Researcher: The target is an ACT domain-containing protein from Coriobacteriia.

Target sequence: MIDQITVFLENKRGRIASLCRTLGDANINMAALSVADTTEYGIVRIICSDTDAAIAALDAGGYRAVKTKVMAIAVPHHPGGAADLLEKLDDLDVDIEYFYCFSTTDDLAVLALKISDPASAAEASWAIEKAGFHVFDQDEIE

Starting minibinder: SIASRAVLAFNLIIKYPGPENDKKLYNALKKDGYTEKQIKKILAVKKEIGDDFSEKTFLKTAPKLKKILQ

Computed backbone of the complex, before any changes:
Amino acid sequence: MIDQITVFLENKRGRIASLCRTLGDANINMAALSVADTTEYGIVRIICSDTDAAIAALDAGGYRAVKTKVMAIAVPHHPGGAADLLEKLDDLDVDIEYFYCFSTTDDLAVLALKISDPASAAEASWAIEKAGFHVFDQDEIE
Amino acid sequence: SIASRAVLAFNLIIKYPGPENDKKLYNALKKDGYTEKQIKKILAVKKEIGDDFSEKTFLKTAPKLKKILQ
């Protein structure tokens, strides 16, 4: 499991740009950025190598952030790679709240996944590694 | 907007987690112009949330807070 930074916003023009500027001014590189929104509300999801530094920078900029535990899983970077993983998770009866891709190489794509139940997440992580997928630790995030 | 104030209230809840911080949350809400009636209802929402600061909780709670503020 790795740390995702989660920020809750009103869906308002310029808020995400201001958030990104806040991190940029603090010299924080994001490994991933994902936005989920409704008509009125937005959720910004961030993966960084130094989560605590990023949260401190966001707080100094007036943004409240929480840590969310997510799985970071490498899948083969070819057609069907993500489907193979998602089908395995379905076989394990795992409820995925959301996921996004945040890194690619010639051979691999890295997915971030939020599993609804923390106990199911720990069990799923072990089963997914046994099935041959690589589950990332926080210190593997650059 | 009322939505903006609902999101602010939610973010103040997560800034002051746990029942030991209820007075700090009360004072922050009062400073930001929430009424006594609204603050009592927001504190009840905080108790309902507990330590669950998930996205699902935010999306469920923000509309509820918006109704409190109307």

Modeller: The structures and binding effects are all predictions, not measurements, and may be mistaken.

Researcher: What do the binder mutations N11E and K66R do together?

Modeller: Computed binding goes down. Binder N11 hydrogen-bonds to the backbone of target F8, and binder K66 forms a salt bridge with target E40. The mutant cannot be placed reliably, so its contacts are unknown, and either mutation could be responsible.

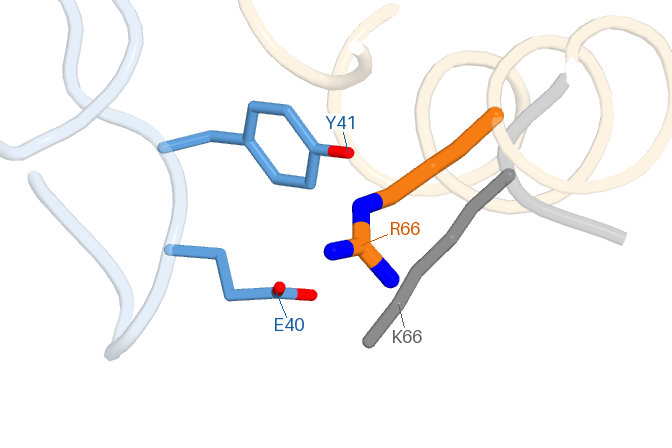
Binder K66R beside target E40 and Y41, with the old side chain gray, the new one orange and target residues blue. Here and below, any dashes link polar atoms that lie close in one sampled model; some don't hold up in repeat predictions, and the text doesn't count them.

Researcher: And I14Y with A62E?

Modeller: The pair is predicted to be deleterious. In the parent, I14 lies against target F8, R64 and V66, and A62 against target Y41. Added bulk or charge might disturb these contacts, but the mutant's position is too uncertain to tell.

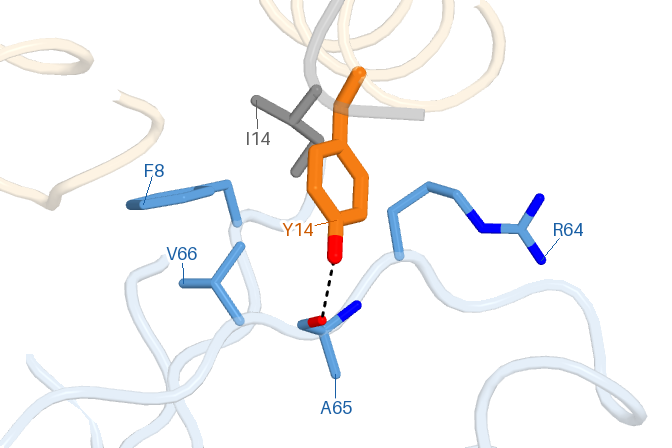
Binder I14Y with target F8, R64 and V66.

Researcher: How about S4K with E55D?

Modeller: That mutant is a poorer predicted binder. Binder K4 touches target E10 without serine's hydrogen bond, and sits near the like charge of target R15. Binder D55 keeps the salt bridge to target R45 but loses glutamate's packing and hydrogen bond with target Y98, probably because it is shorter. Either could matter.

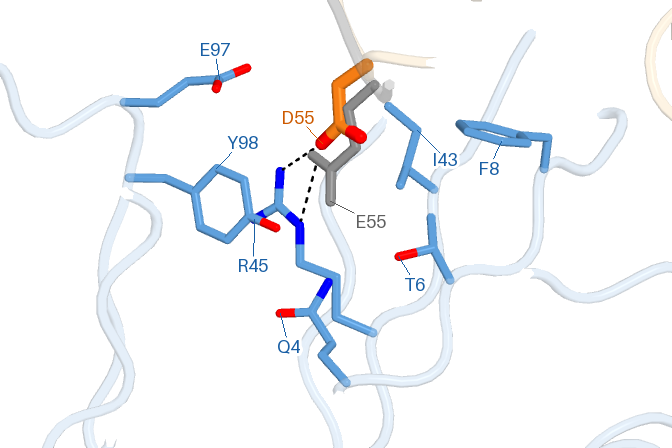
Binder E55D with target I43, R45 and Y98.

Researcher: What does S1T do?

Modeller: It is predicted to be neutral. Both residues offer a hydroxyl at the binder's N-terminus, and both hydrogen-bond to target E10. The parent keeps serine.

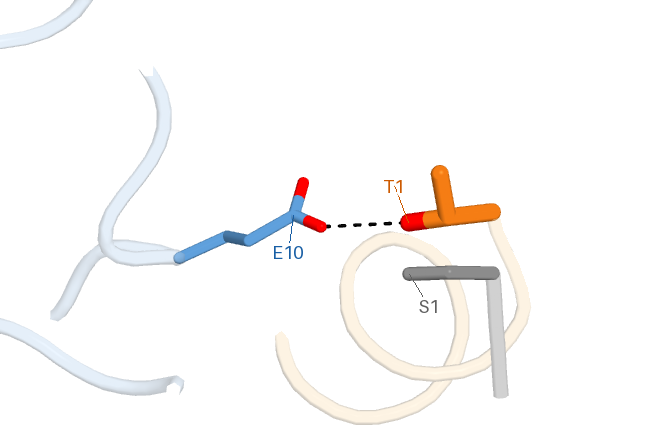
Binder S1T with target E10.

Researcher: What about E55R, in helix 4?

Modeller: It is predicted to diminish binding. No dependable complex emerges, but replacing the salt-bridge partner of target R45 with another arginine plausibly turns attraction into repulsion.

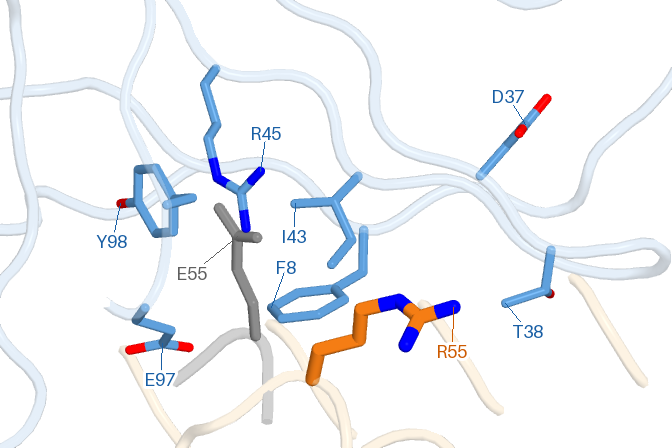
Binder E55R with target R45, E97 and Y98.

Researcher: And A3L with F58V?

Modeller: Computed binding drops. Binder A3 only grazes the target, while F58 rests against target F8, Y41 and I43. Valine may be too small for that hydrophobic patch, though the mutant's placement is unresolved and leucine could contribute.

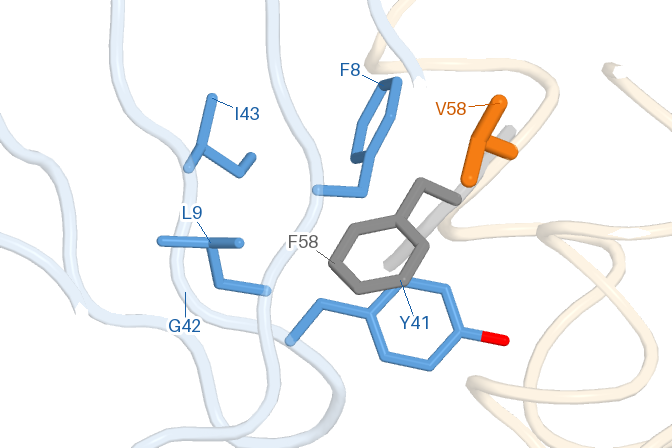
Binder F58V with target F8, Y41 and I43.

Researcher: How does E55W fare?

Modeller: It gives a poorer predicted binder. Its contacts are uncertain, but tryptophan cannot form glutamate's salt bridge with target R45, which may explain the loss.

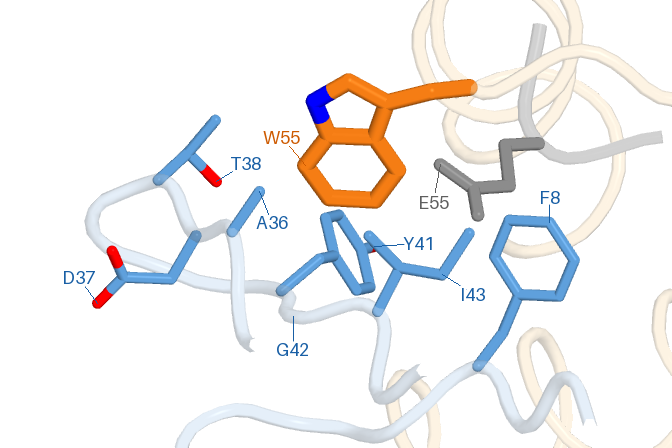
Binder E55W with target F8, Y41 and I43.

Researcher: What happens with P63K?

Modeller: Computed binding stays about level. Proline in helix 4 touches target Y41, whereas lysine makes no lasting contact, suggesting that this packing is dispensable. The parent is unchanged.

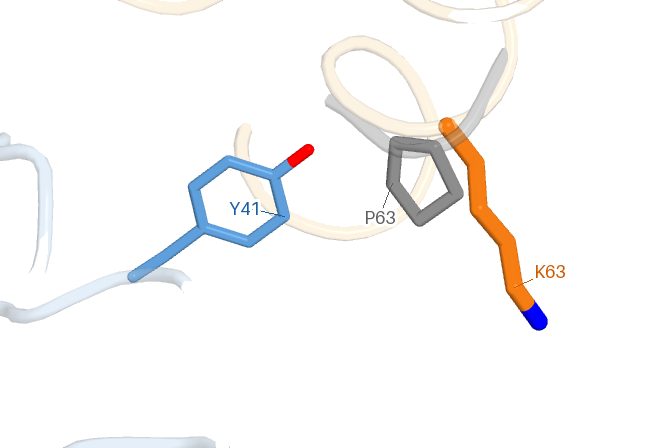
Binder P63K with target Y41.

Researcher: And next door, A62W?

Modeller: It is predicted to boost binding, and this mutant becomes the parent. Alanine meets only target Y41, while tryptophan also lies against target E40 and hydrogen-bonds to it. Covering more of that loop apparently outweighs losses elsewhere, including the hydrogen bonds from binder S1 to target E10 and binder E55 to target Y98.

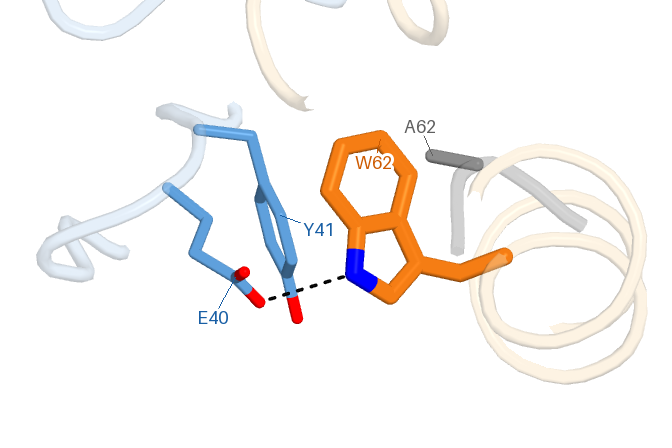
Binder A62W with target E40 and Y41.

Researcher: What do E55M and F58Y do to this parent?

Modeller: Computed binding falls sharply. Methionine cannot pair with the charge of target R45, and tyrosine adds a hydroxyl where binder F58 meets a hydrophobic patch. Both are plausible costs, but there is no trustworthy bound structure to separate them.

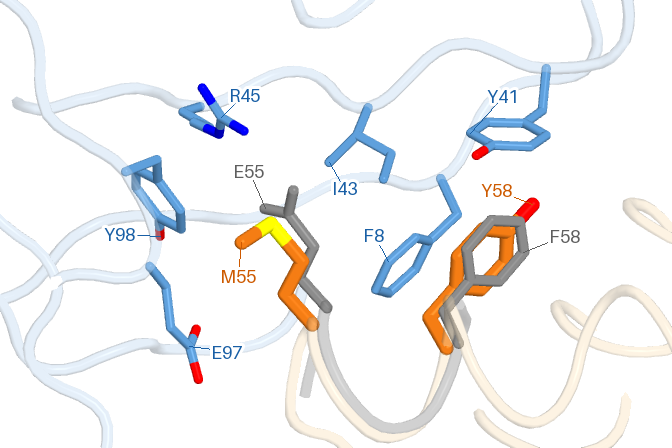
Binder E55M and F58Y laid onto the parent's pose, with target F8, Y41, I43 and R45.

Researcher: How about L8A with F53W?

Modeller: They are predicted to be deleterious. Binder position 8 goes from no stable contact to brushing target E10, and either ring at loop position 53 touches target V66. The cost may be indirect: binder I14 loses target F8 and V66, and W62 loses its hydrogen bond to target E40.

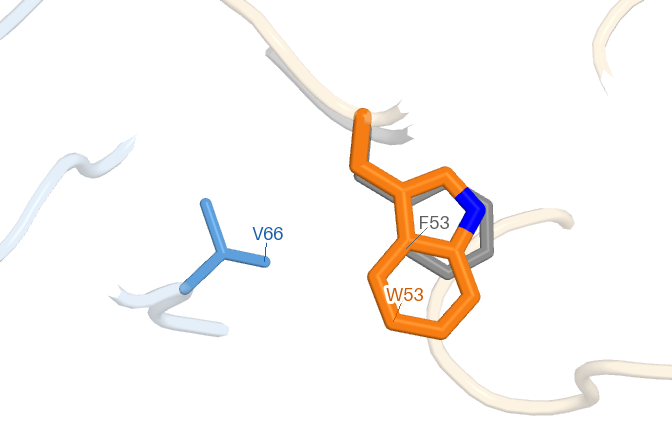
Binder F53W with target V66.

Researcher: What about V7Y, in helix 1?

Modeller: This is a far poorer predicted binder. Tyrosine keeps valine's contacts with target L9 and E10 and gains a hydrogen bond to the backbone of target F8. However, binder N11 loses its own bond to that backbone, and binder A3 and S4 lose packing. The larger side chain seems to unsettle its neighbours.

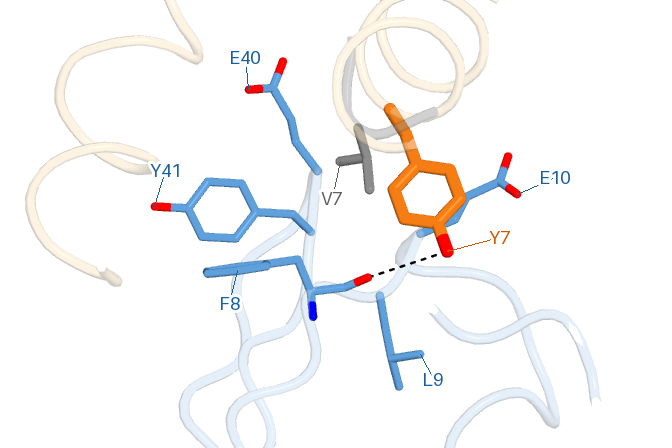
Binder V7Y with target F8, L9 and E10.

Researcher: And W62H?

Modeller: Computed binding goes up, so H62 is carried forward. Histidine still lies against target E40 and Y41, without tryptophan's hydrogen bond. A smaller ring may fit this loop more comfortably, but the contacts alone do not explain the gain.

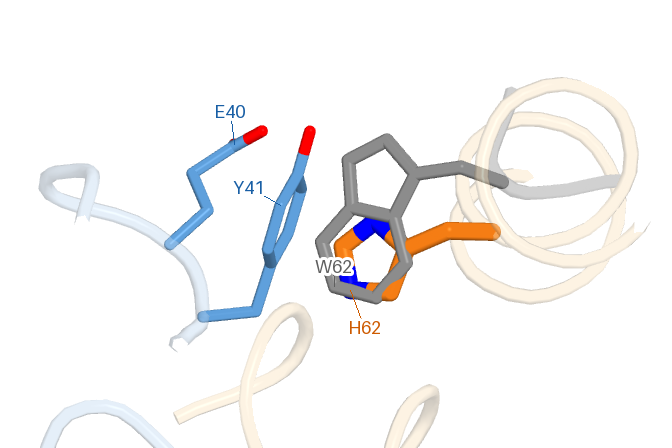
Binder W62H with target E40 and Y41.

Researcher: What comes of V7M with F53Y?

Modeller: They are predicted to diminish binding greatly. Methionine adds target F8 and Y41 to valine's contacts, but binder Y53 only skims target V66, where phenylalanine sits closely, and binder H62 loses target E40. Crowding at position 7 would fit the V7Y result, though this pair does not isolate it.

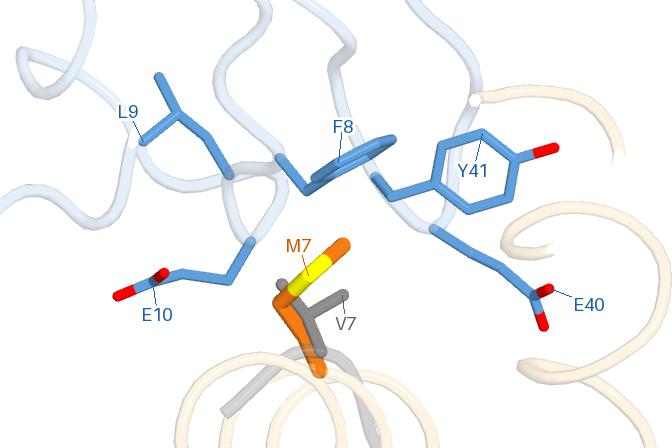
Binder V7M with target F8, L9, E10 and Y41.

Researcher: And L59K with P63K?

Modeller: The pair is predicted to be beneficial, and both lysines join the parent. Binder L59 rests on target Y41, whereas K59 only brushes target Y41 and I43. Position 63 has no persistent contact before or after, so the contacts leave the gain unexplained. P63K alone is predicted to be neutral, which hints at L59K, but that comparison uses a different parent.

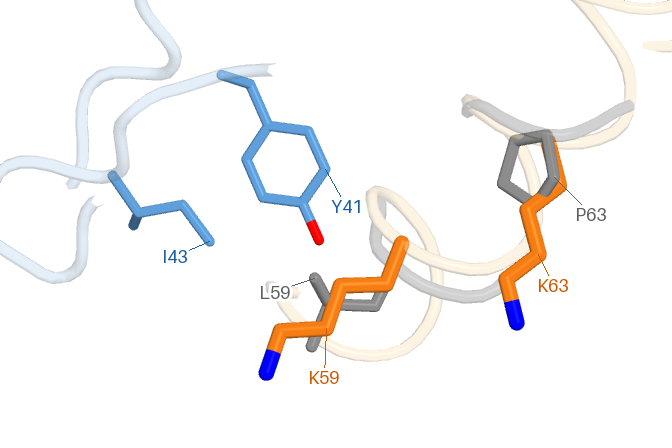
Binder L59K and P63K with target Y41 and I43.

Researcher: How do S4K and F58M fare?

Modeller: Computed binding goes down steeply. Binder position 4 still touches target E10, while M58 keeps target F8 and Y41 but loses I43. A flexible chain may fill this patch less well than a flat ring, although S4K could share the blame.

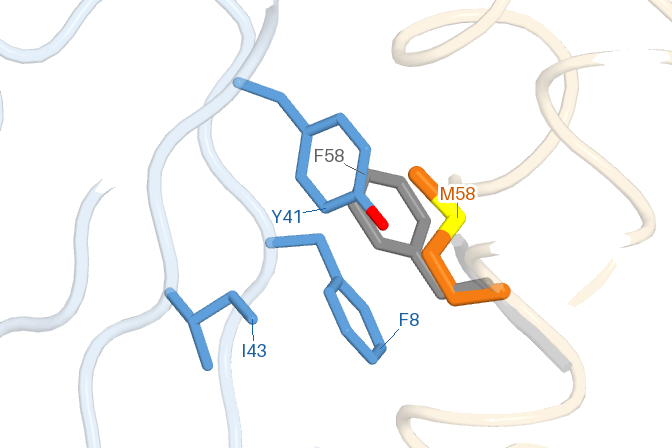
Binder F58M with target F8, Y41 and I43.

Researcher: What does F10W do?

Modeller: Predicted binding hardly moves, and the parent keeps F10. Either ring reaches from helix 1 to target F8, so tryptophan finds no new partner, while binder I14 loses contact with target V66.

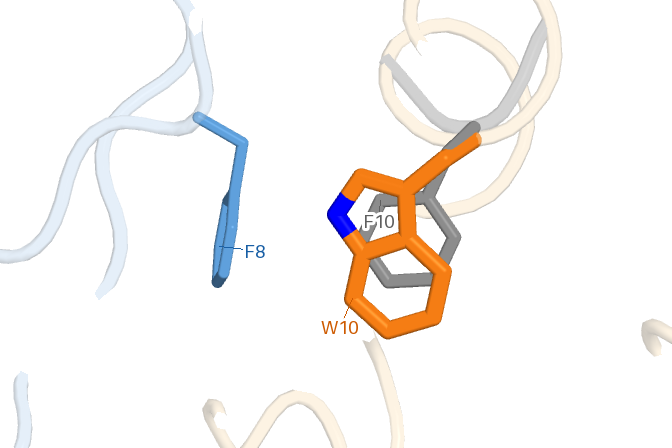
Binder F10W with target F8.

Researcher: And F58W?

Modeller: It is predicted to be strongly deleterious. Tryptophan meets target F8, Y41 and I43 just as phenylalanine does, so the contacts do not account for it. The patch may be sensitive to the side chain's exact size and shape.

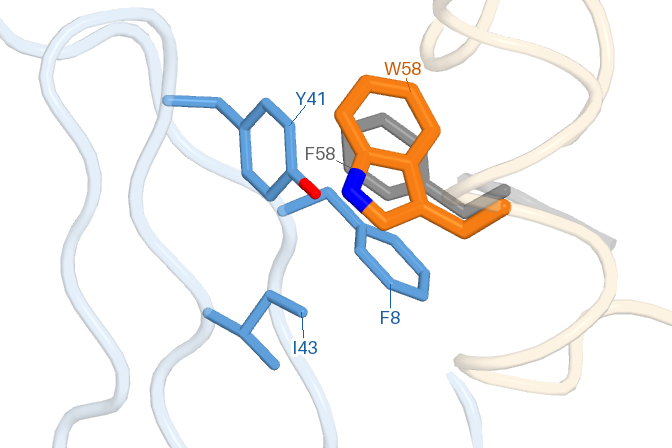
Binder F58W with target F8, Y41 and I43.

Researcher: Which design comes out best overall?

Modeller: The one carrying L59K, A62H and P63K, a far better predicted binder than the start, with a confidently modelled interface.

Its sequence: SIASRAVLAFNLIIKYPGPENDKKLYNALKKDGYTEKQIKKILAVKKEIGDDFSEKTFKKTHKKLKKILQ

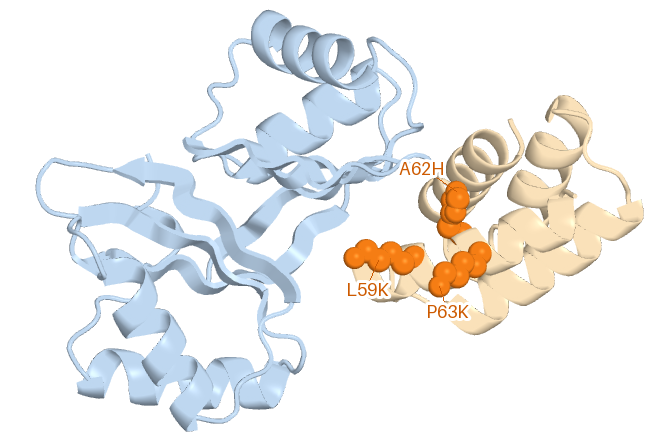
The final complex, with the target pale blue, the binder pale orange and side chains that differ from the start as orange spheres.

Researcher: What does this target want from a binder?

Modeller: The predictions favor hydrophobic side chains from helices 1 and 4 over the target's strands. Binder F10, I14 and F58 surround target F8, with F58 also reaching target Y41 and I43, and binder F53 covering target V66. Phenylalanine looks best at 58: tryptophan alone is costly, and valine, tyrosine and methionine each appear in pairs with lower computed binding.

Around that core, they favor glutamate at binder position 55, facing target R45 and Y98, and a ring at 62 against target E40 and Y41, with histidine ahead of tryptophan. The best design also retains N11 for the backbone of target F8 and K66 for target E40. Lysines at binder positions 59 and 63 are favored together despite little direct contact.

The predictions argue against replacing binder E55 or F58, or enlarging V7. Both larger residues at position 7 touch more of the target, yet occur in far poorer predicted binders, so a new contact should be weighed against what the rest of the interface loses.